Client: The target is a dodecin domain-containing protein from Sulfolobaceae.

Target sequence: METNEEKKKYYAVTEIESVEVPSKFSSSRYHEHISSAIDEALKKTVDYLKAEGYEGKFSANINVFVREDKSVRLIQTVKTKLIVK

Starting binder: QLFYSENVSFDFDEDGVSKEEQLQMMVAIWGNTFERLKEKGISEKEIIKLLAGMLRYIIKFYRKLVQ

Folding the sequences together gives this model.
């Protein structure tokens, strides 16, 4: 049974596949739902790209982690495309 | 076929995430990336360049932990 104090257990880290964009990995915070973690990491990534002046389509991988006790485990990696502008 | 930049950094939201958790995530992402690049047939030389960038970042990260 999951404790109510640990409902926020999912964390997402986005990585951009590009030789032109620095390999910056932007993370969410911990969330109760995987979709919420993914949405936050994606928003941070798009905001970074816009702030740096990048436009167009980008391939990205979203690494989703779950925390268990005092450790984290990679549970999935989602490949997606981002459109900036 | 897209490659990664060898200039590597992580922007973790540190609110509620320990340094140990951050290190575990970096190691896991590194391993997953290595396996994915192998599956794509990317050359060993290009994979080594990316791993070198990741290693340099991890060493820098570790030095901050010791200070």
């Amino acid at each position: 049974m999951e404790t109510n104090e640990e409902k926020k257990k999912y964390y997402a880290v986005t990585e951009i596949e590009s030789v032109e964009v620095p390999s910056k990995f932007s993370s969410s915070r911990y969330h109760e739902h995987i979709s919420s973690a993914i949405d936050e990491a994606l928003k941070k990534t798009v905001d970074y790209l816009k702030a740096e002046g990048y436009e167009g389509k980008f391939s990205a991988n979203i690494n989703v982690f779950v925390r268990e006790d005092k450790s984290v485990r990679l549970i999935q990696t989602v490949k997606t495309k981002l459109i900036v502008k | 076929q897209l490659f990664y930049s060898e200039n590597v950094s992580f922007d973790f939201d540190e609110d509620g995430v320990s340094k140990e958790e951050q290190l575990q995530m970096m190691v896991a992402i590194w391993g997953n990336t290595f396996e994915r690049l192998k599956e794509k047939g990317i050359s060993e030389k290009e994979i080594i360049k990316l791993l070198a960038g990741m290693l340099r970042y991890i060493i820098k990260f570790y030095r901050k932990l010791v200070q």

Consultant: Every structure and binding outcome here is computed rather than measured.

Client: Is the F12Y, I29S, K40G variant a weaker or stronger partner for the target?

Consultant: Binder Phe12 rests on target Tyr11, Ile29 nestles among target Val13, Phe25, Asn63 and Phe65, and Lys40 pairs with target Glu17. The variant is predicted to be much weaker, with no reliable placement. Losing nonpolar bulk and a salt bridge could both matter.

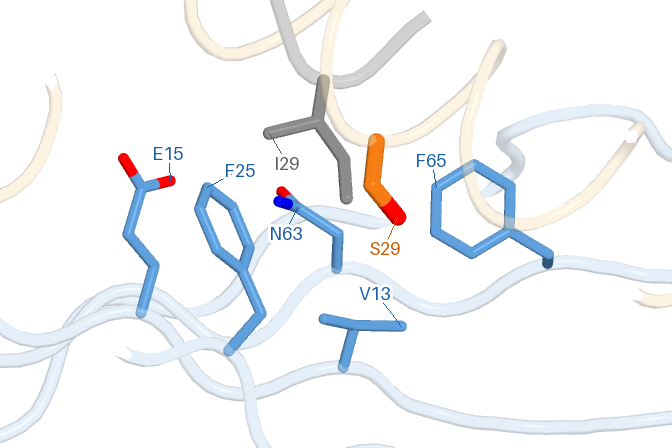
I29S near target Val13, Phe25 and Phe65, with the old side chain gray, the new one orange and target residues blue. These views use one predicted model apiece and draw its polar contacts as dashes; the discussion ignores those that don't recur across predictions.

Client: What does R56Q do to affinity?

Consultant: Arg56, in the binder's second helix, has no lasting target contact. The swap reduces predicted affinity. Glutamine makes no steady contact either. Binder Glu21 gains a hydrogen bond to target Tyr30 and binder Val8 leaves target Phe25, but neither clearly explains the result.

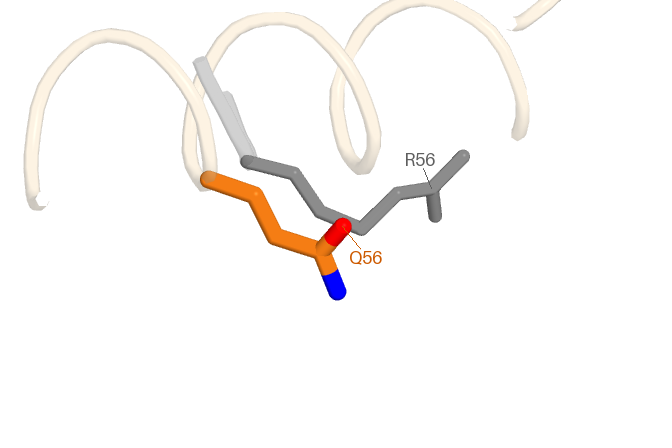
R56Q, with no target residue close enough to draw.

Client: How would you characterise V8H, D11E and R36H together?

Consultant: Binder Val8 touches target Ser23 and Phe25, Asp11 pairs backbones with target Phe25 and Ser27, and Arg36 forms salt bridges with target Glu15 and Glu17. The effect is unfavourable: modelled binding suffers. No dependable pose emerges, and the swaps' effects cannot be separated.

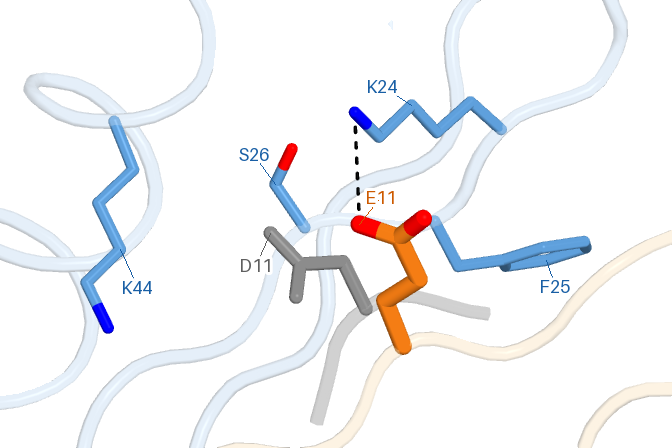
D11E beside target Lys24, Phe25, Ser26 and Lys44.

Client: If we make N32M, do we lose affinity?

Consultant: Asn32, in the binder's first helix, hydrogen-bonds to target Asn63 and Thr77 and leans on target Leu74. Yes, predicted affinity falls. Methionine keeps only the Leu74 contact, probably because it cannot replace the amide's hydrogen bonds.

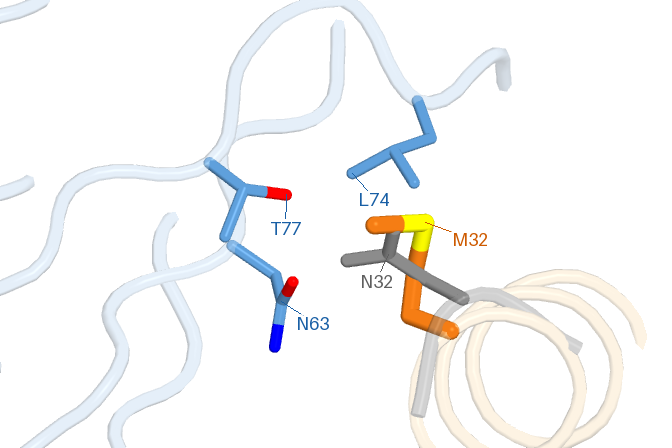
N32M among target Asn63, Leu74 and Thr77.

Client: Do L2N, V8L and G16S make a weaker or stronger partner?

Consultant: All sit in binder loops. Leu2 grazes target Glu17, Val8 meets target Ser23 and Phe25, and Gly16 skims target Tyr30 and Arg67. Stronger, the prediction says, so this becomes the best design so far.

Asn2 now grazes target Val19, while Leu8 and Ser16 keep the same neighbours. Binder Asp11 adds contacts with target Ser26 and Ser27, though binder Phe3 and Tyr4 lose some of theirs. Leucine may cover target Phe25 better, but no swap can be credited alone.

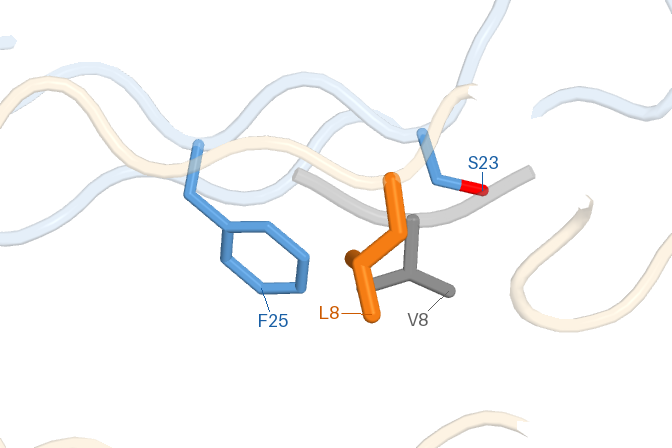
V8L against target Ser23 and Phe25.

Client: Building on that design, what do D11N, Q24F and R36S do to affinity?

Consultant: Binder Asp11 lies along target Lys24 to Ser27 and pairs with target Lys44. Gln24 meets target Ser71 and hydrogen-bonds to the neighbouring Val72 backbone, while Arg36 bridges target Glu15 and Glu17. Predicted affinity drops sharply, without a trustworthy pose. Removing salt bridges and a hydrogen bond together may be responsible.

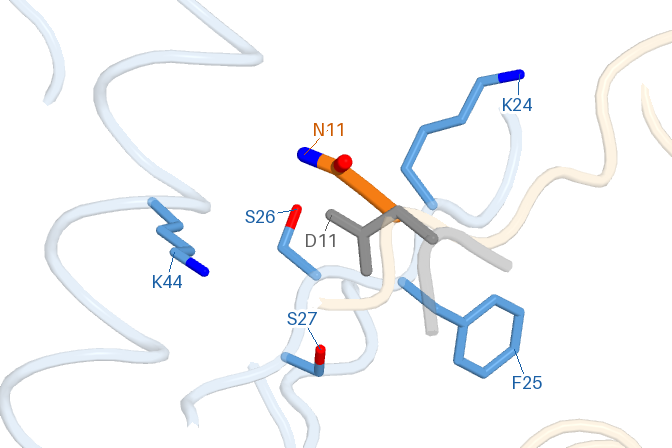
D11N near target Lys24, Ser26, Ser27 and Lys44.

Client: Characterise the effect of V17W.

Consultant: Binder Val17 sits in a loop against target Tyr11 and Tyr30. The swap is very unfavourable for computed binding. Tryptophan retains only Tyr11, and binder Asp11 loses its Ser26 and Ser27 contacts on the target. The large ring probably fits poorly and shifts the loop.

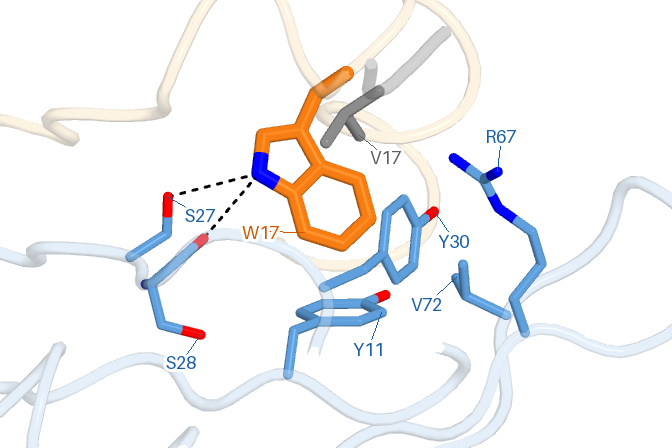
V17W with target Tyr11, Ser27, Tyr30 and Arg67.

Client: If we make I29S alone, do we lose affinity?

Consultant: Ile29 reaches from the binder's first helix to target Val13, Phe25, Asn63 and Phe65. Yes, predicted affinity falls steeply. Serine touches Phe25 and hydrogen-bonds to Asn63 but leaves Val13 and Phe65. That bond apparently cannot repay the lost hydrophobic packing.

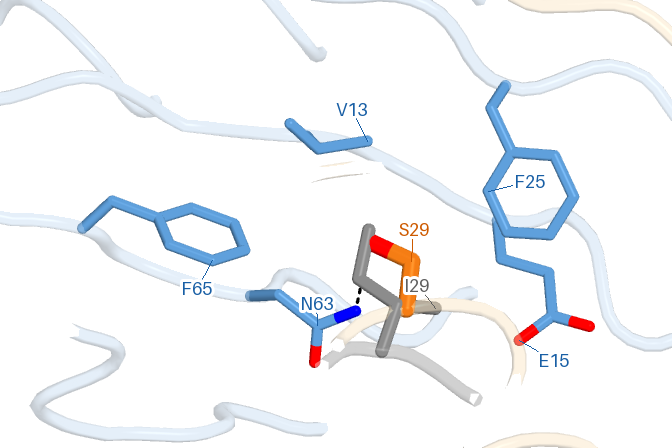
I29S among target Val13, Phe25, Asn63 and Phe65.

Client: Does N32M, now on the best design so far, give a weaker or stronger partner?

Consultant: Here binder Asn32 touches target Leu74 and hydrogen-bonds to target Thr77. Much weaker, by prediction. Methionine again holds only Leu74, reinforcing the inference that this site prefers a hydrogen-bonding side chain.

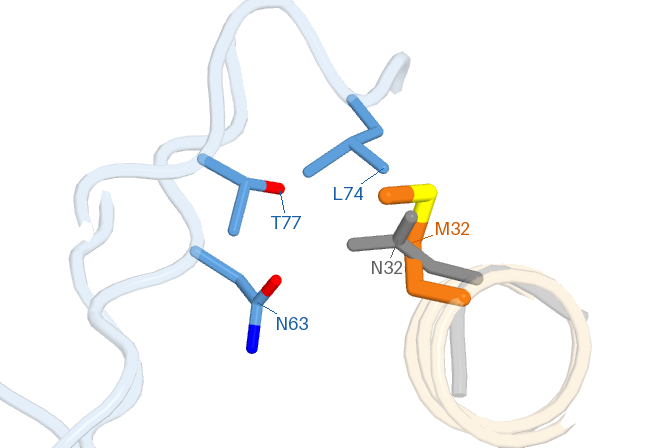
N32M beside target Asn63, Leu74 and Thr77.

Client: What does a round of F10K, Q24R and I29S do to affinity?

Consultant: Binder Phe10 covers target Val13 and Phe25, Gln24 holds target Ser71 and Val72, and Ile29 fills the patch around target Phe65. Predicted affinity is greatly reduced, and the placement is uncertain. I29S is damaging alone, so the other swaps' roles remain unclear.

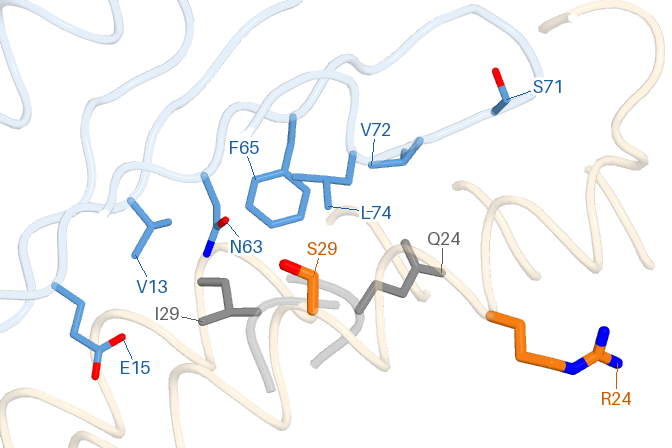
I29S and Q24R with target Val13, Phe65, Ser71 and Val72.

Client: How would you describe the effect of S9L, F10Y and T33Y?

Consultant: Binder Ser9 pairs backbones with target Ser23 and Phe25, Phe10 covers target Val13 and Phe25, and Thr33 brushes target Glu15. Strongly unfavourable: modelled binding suffers.

Leu9 touches target Lys24 but lacks the backbone bonds, Tyr10 keeps only target Phe25, and Tyr33 still just brushes target Glu15. Disturbed loop pairing is a plausible cause, though no swap is isolated.

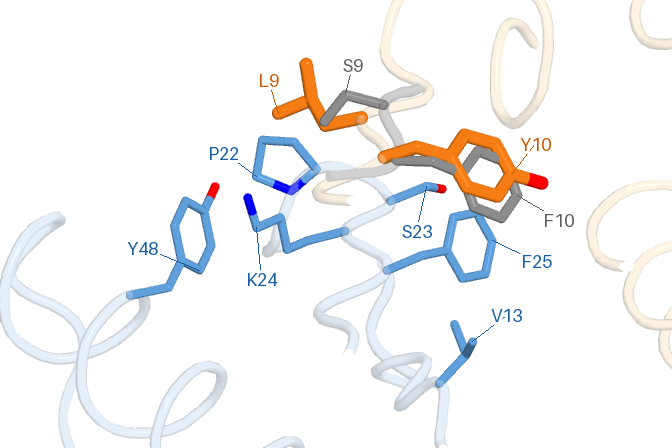
S9L and F10Y near target Val13, Ser23, Lys24 and Phe25.

Client: Do we lose affinity with F10M, S16W and M25W?

Consultant: Binder Phe10 lies on target Val13 and Phe25, Ser16 skims target Tyr30 and Arg67, and Met25 tucks among target Tyr11, Phe65 and Val72. Yes, expected affinity falls heavily. No convincing pose remains; two tryptophans may crowd the interface, and losing the phenylalanine ring may contribute.

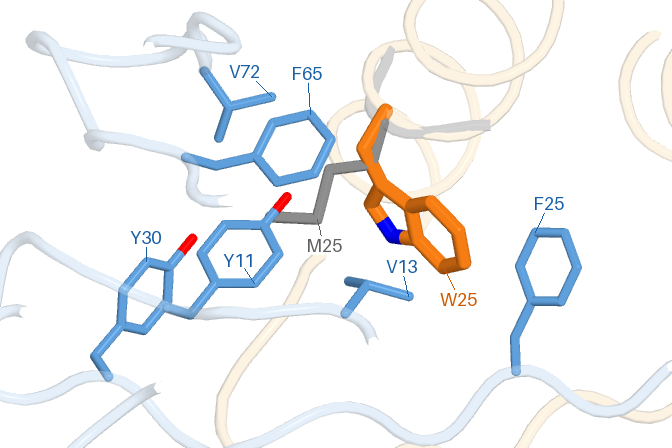
M25W among target Tyr11, Phe65 and Val72.

Client: Is the G31L variant a weaker or stronger partner?

Consultant: Gly31, in the binder's first helix, makes no persistent target contact. Much stronger, according to the prediction, making this the best design so far.

Leucine has no steady target contact either. Binder Tyr4 gains packing against target Glu15, while binder Asp11 loses contacts with target Ser26 and Ser27. These shifts hardly explain the gain. Leucine favours helices more than flexible glycine does, so it may steady the binding helix.

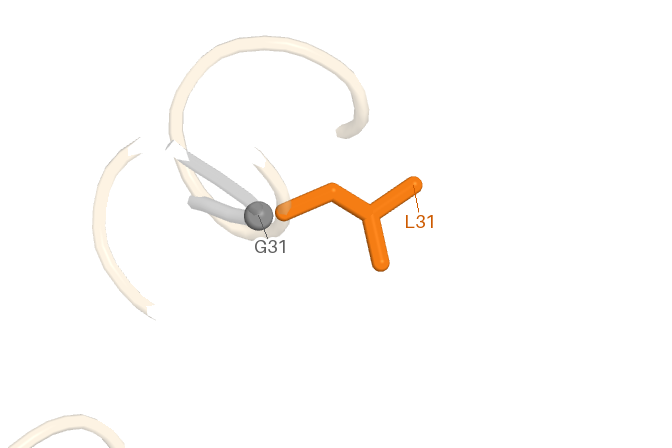
G31L, with no target residue near enough to show.

Client: With that carried forward, what does R36M do to affinity?

Consultant: Binder Arg36 now only grazes target Glu17, Asn61 and Thr77. The swap lowers predicted affinity. Methionine finds no stable contact, although binder Asp11 gains a salt bridge to target Lys44. Positive charge near the target's glutamates may help even without close pairing.

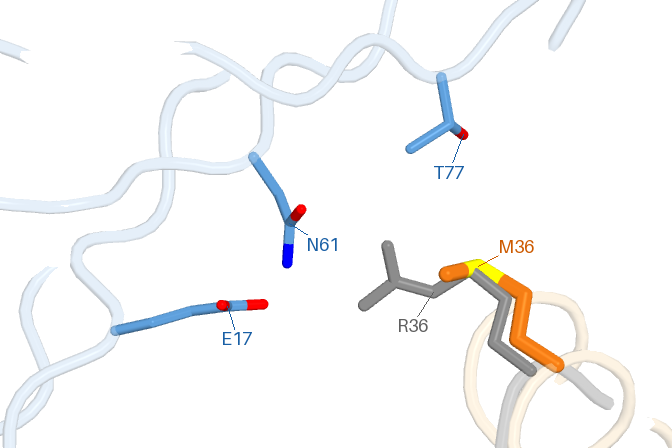
R36M near target Glu17, Asn61 and Thr77.

Client: Characterise the effect of A28R.

Consultant: Ala28, in the binder's first helix, rests on target Phe65. Unfavourable: computed binding suffers. Arginine still touches Phe65, and the binder's loop gains polar contacts, so the contacts don't explain the loss. A long, charged side chain may suit this nonpolar surface poorly.

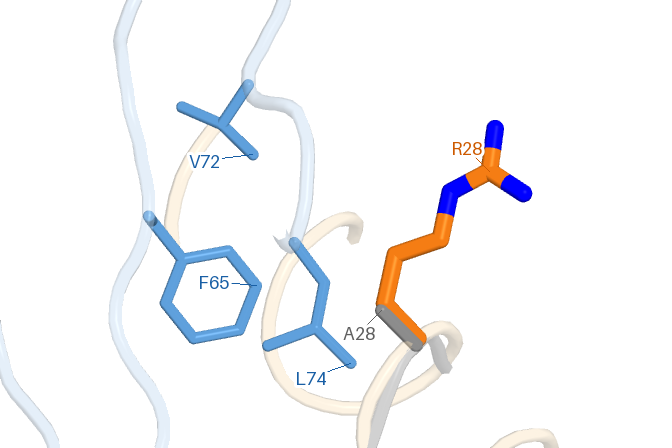
A28R beside target Phe65, Val72 and Leu74.

Client: If we make L8T, F10E and E21K, do we lose affinity?

Consultant: Binder Leu8 and Phe10 both touch target Phe25, while Glu21 hydrogen-bonds to target Tyr30 and leans on target Val72. Yes, predicted affinity plunges, leaving no reliable pose. Polar replacements around Phe25 and the charge reversal could each contribute.

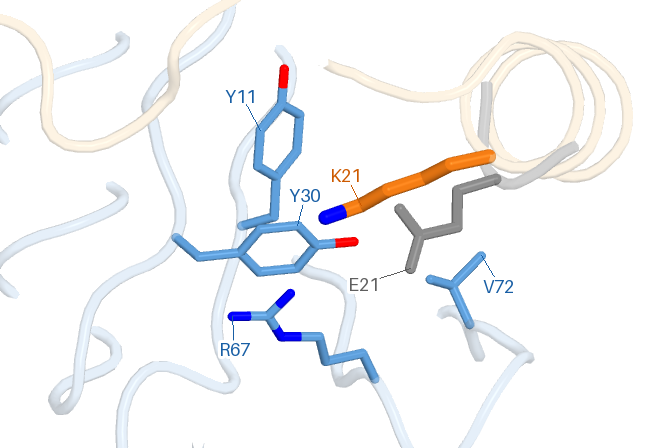
E21K laid onto the earlier design's pose, near target Tyr30, Arg67 and Val72.

Client: Which design is best overall?

Consultant: The one carrying L2N, V8L, G16S and G31L. It has a confidently modelled interface and is predicted to bind far better than the start.

Its sequence: QNFYSENLSFDFDEDSVSKEEQLQMMVAIWLNTFERLKEKGISEKEIIKLLAGMLRYIIKFYRKLVQ

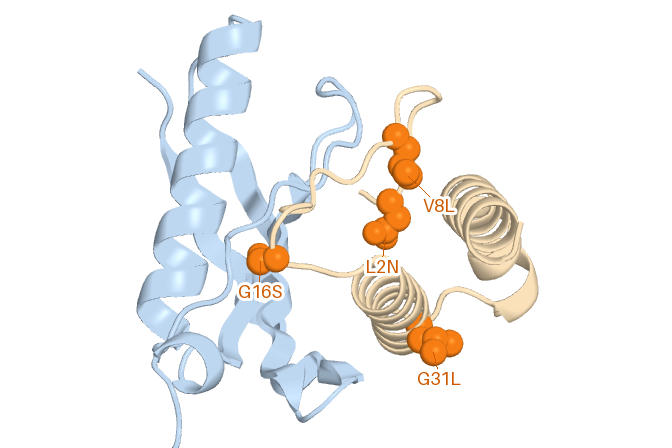
The whole final complex, target pale blue and binder pale orange, with side chains that differ from the start as orange spheres.

Client: What does this target want from a binder?

Consultant: The predictions favour a loop whose backbone pairs with target Ser23 to Ser27, with nonpolar binder Leu8 and Phe10 against target Phe25 and compact Val17 against target Tyr11 and Tyr30. On the binder's helix, hydrophobic Met25, small Ala28 and branched Ile29 cover the strands around target Phe65. Around them, binder Glu21, Gln24 and Asn32 supply hydrogen bonds. Arginine is preferred to methionine at binder position 36, and leucine to glycine at 31, perhaps for helix support.

The predictions argue against great bulk at binder position 17, a long charged side chain at 28, a small polar one at 29 and losing the amide at 32. Preferences at 8, 10, 21, 24 and 25 are less certain, because those swaps come only in combinations.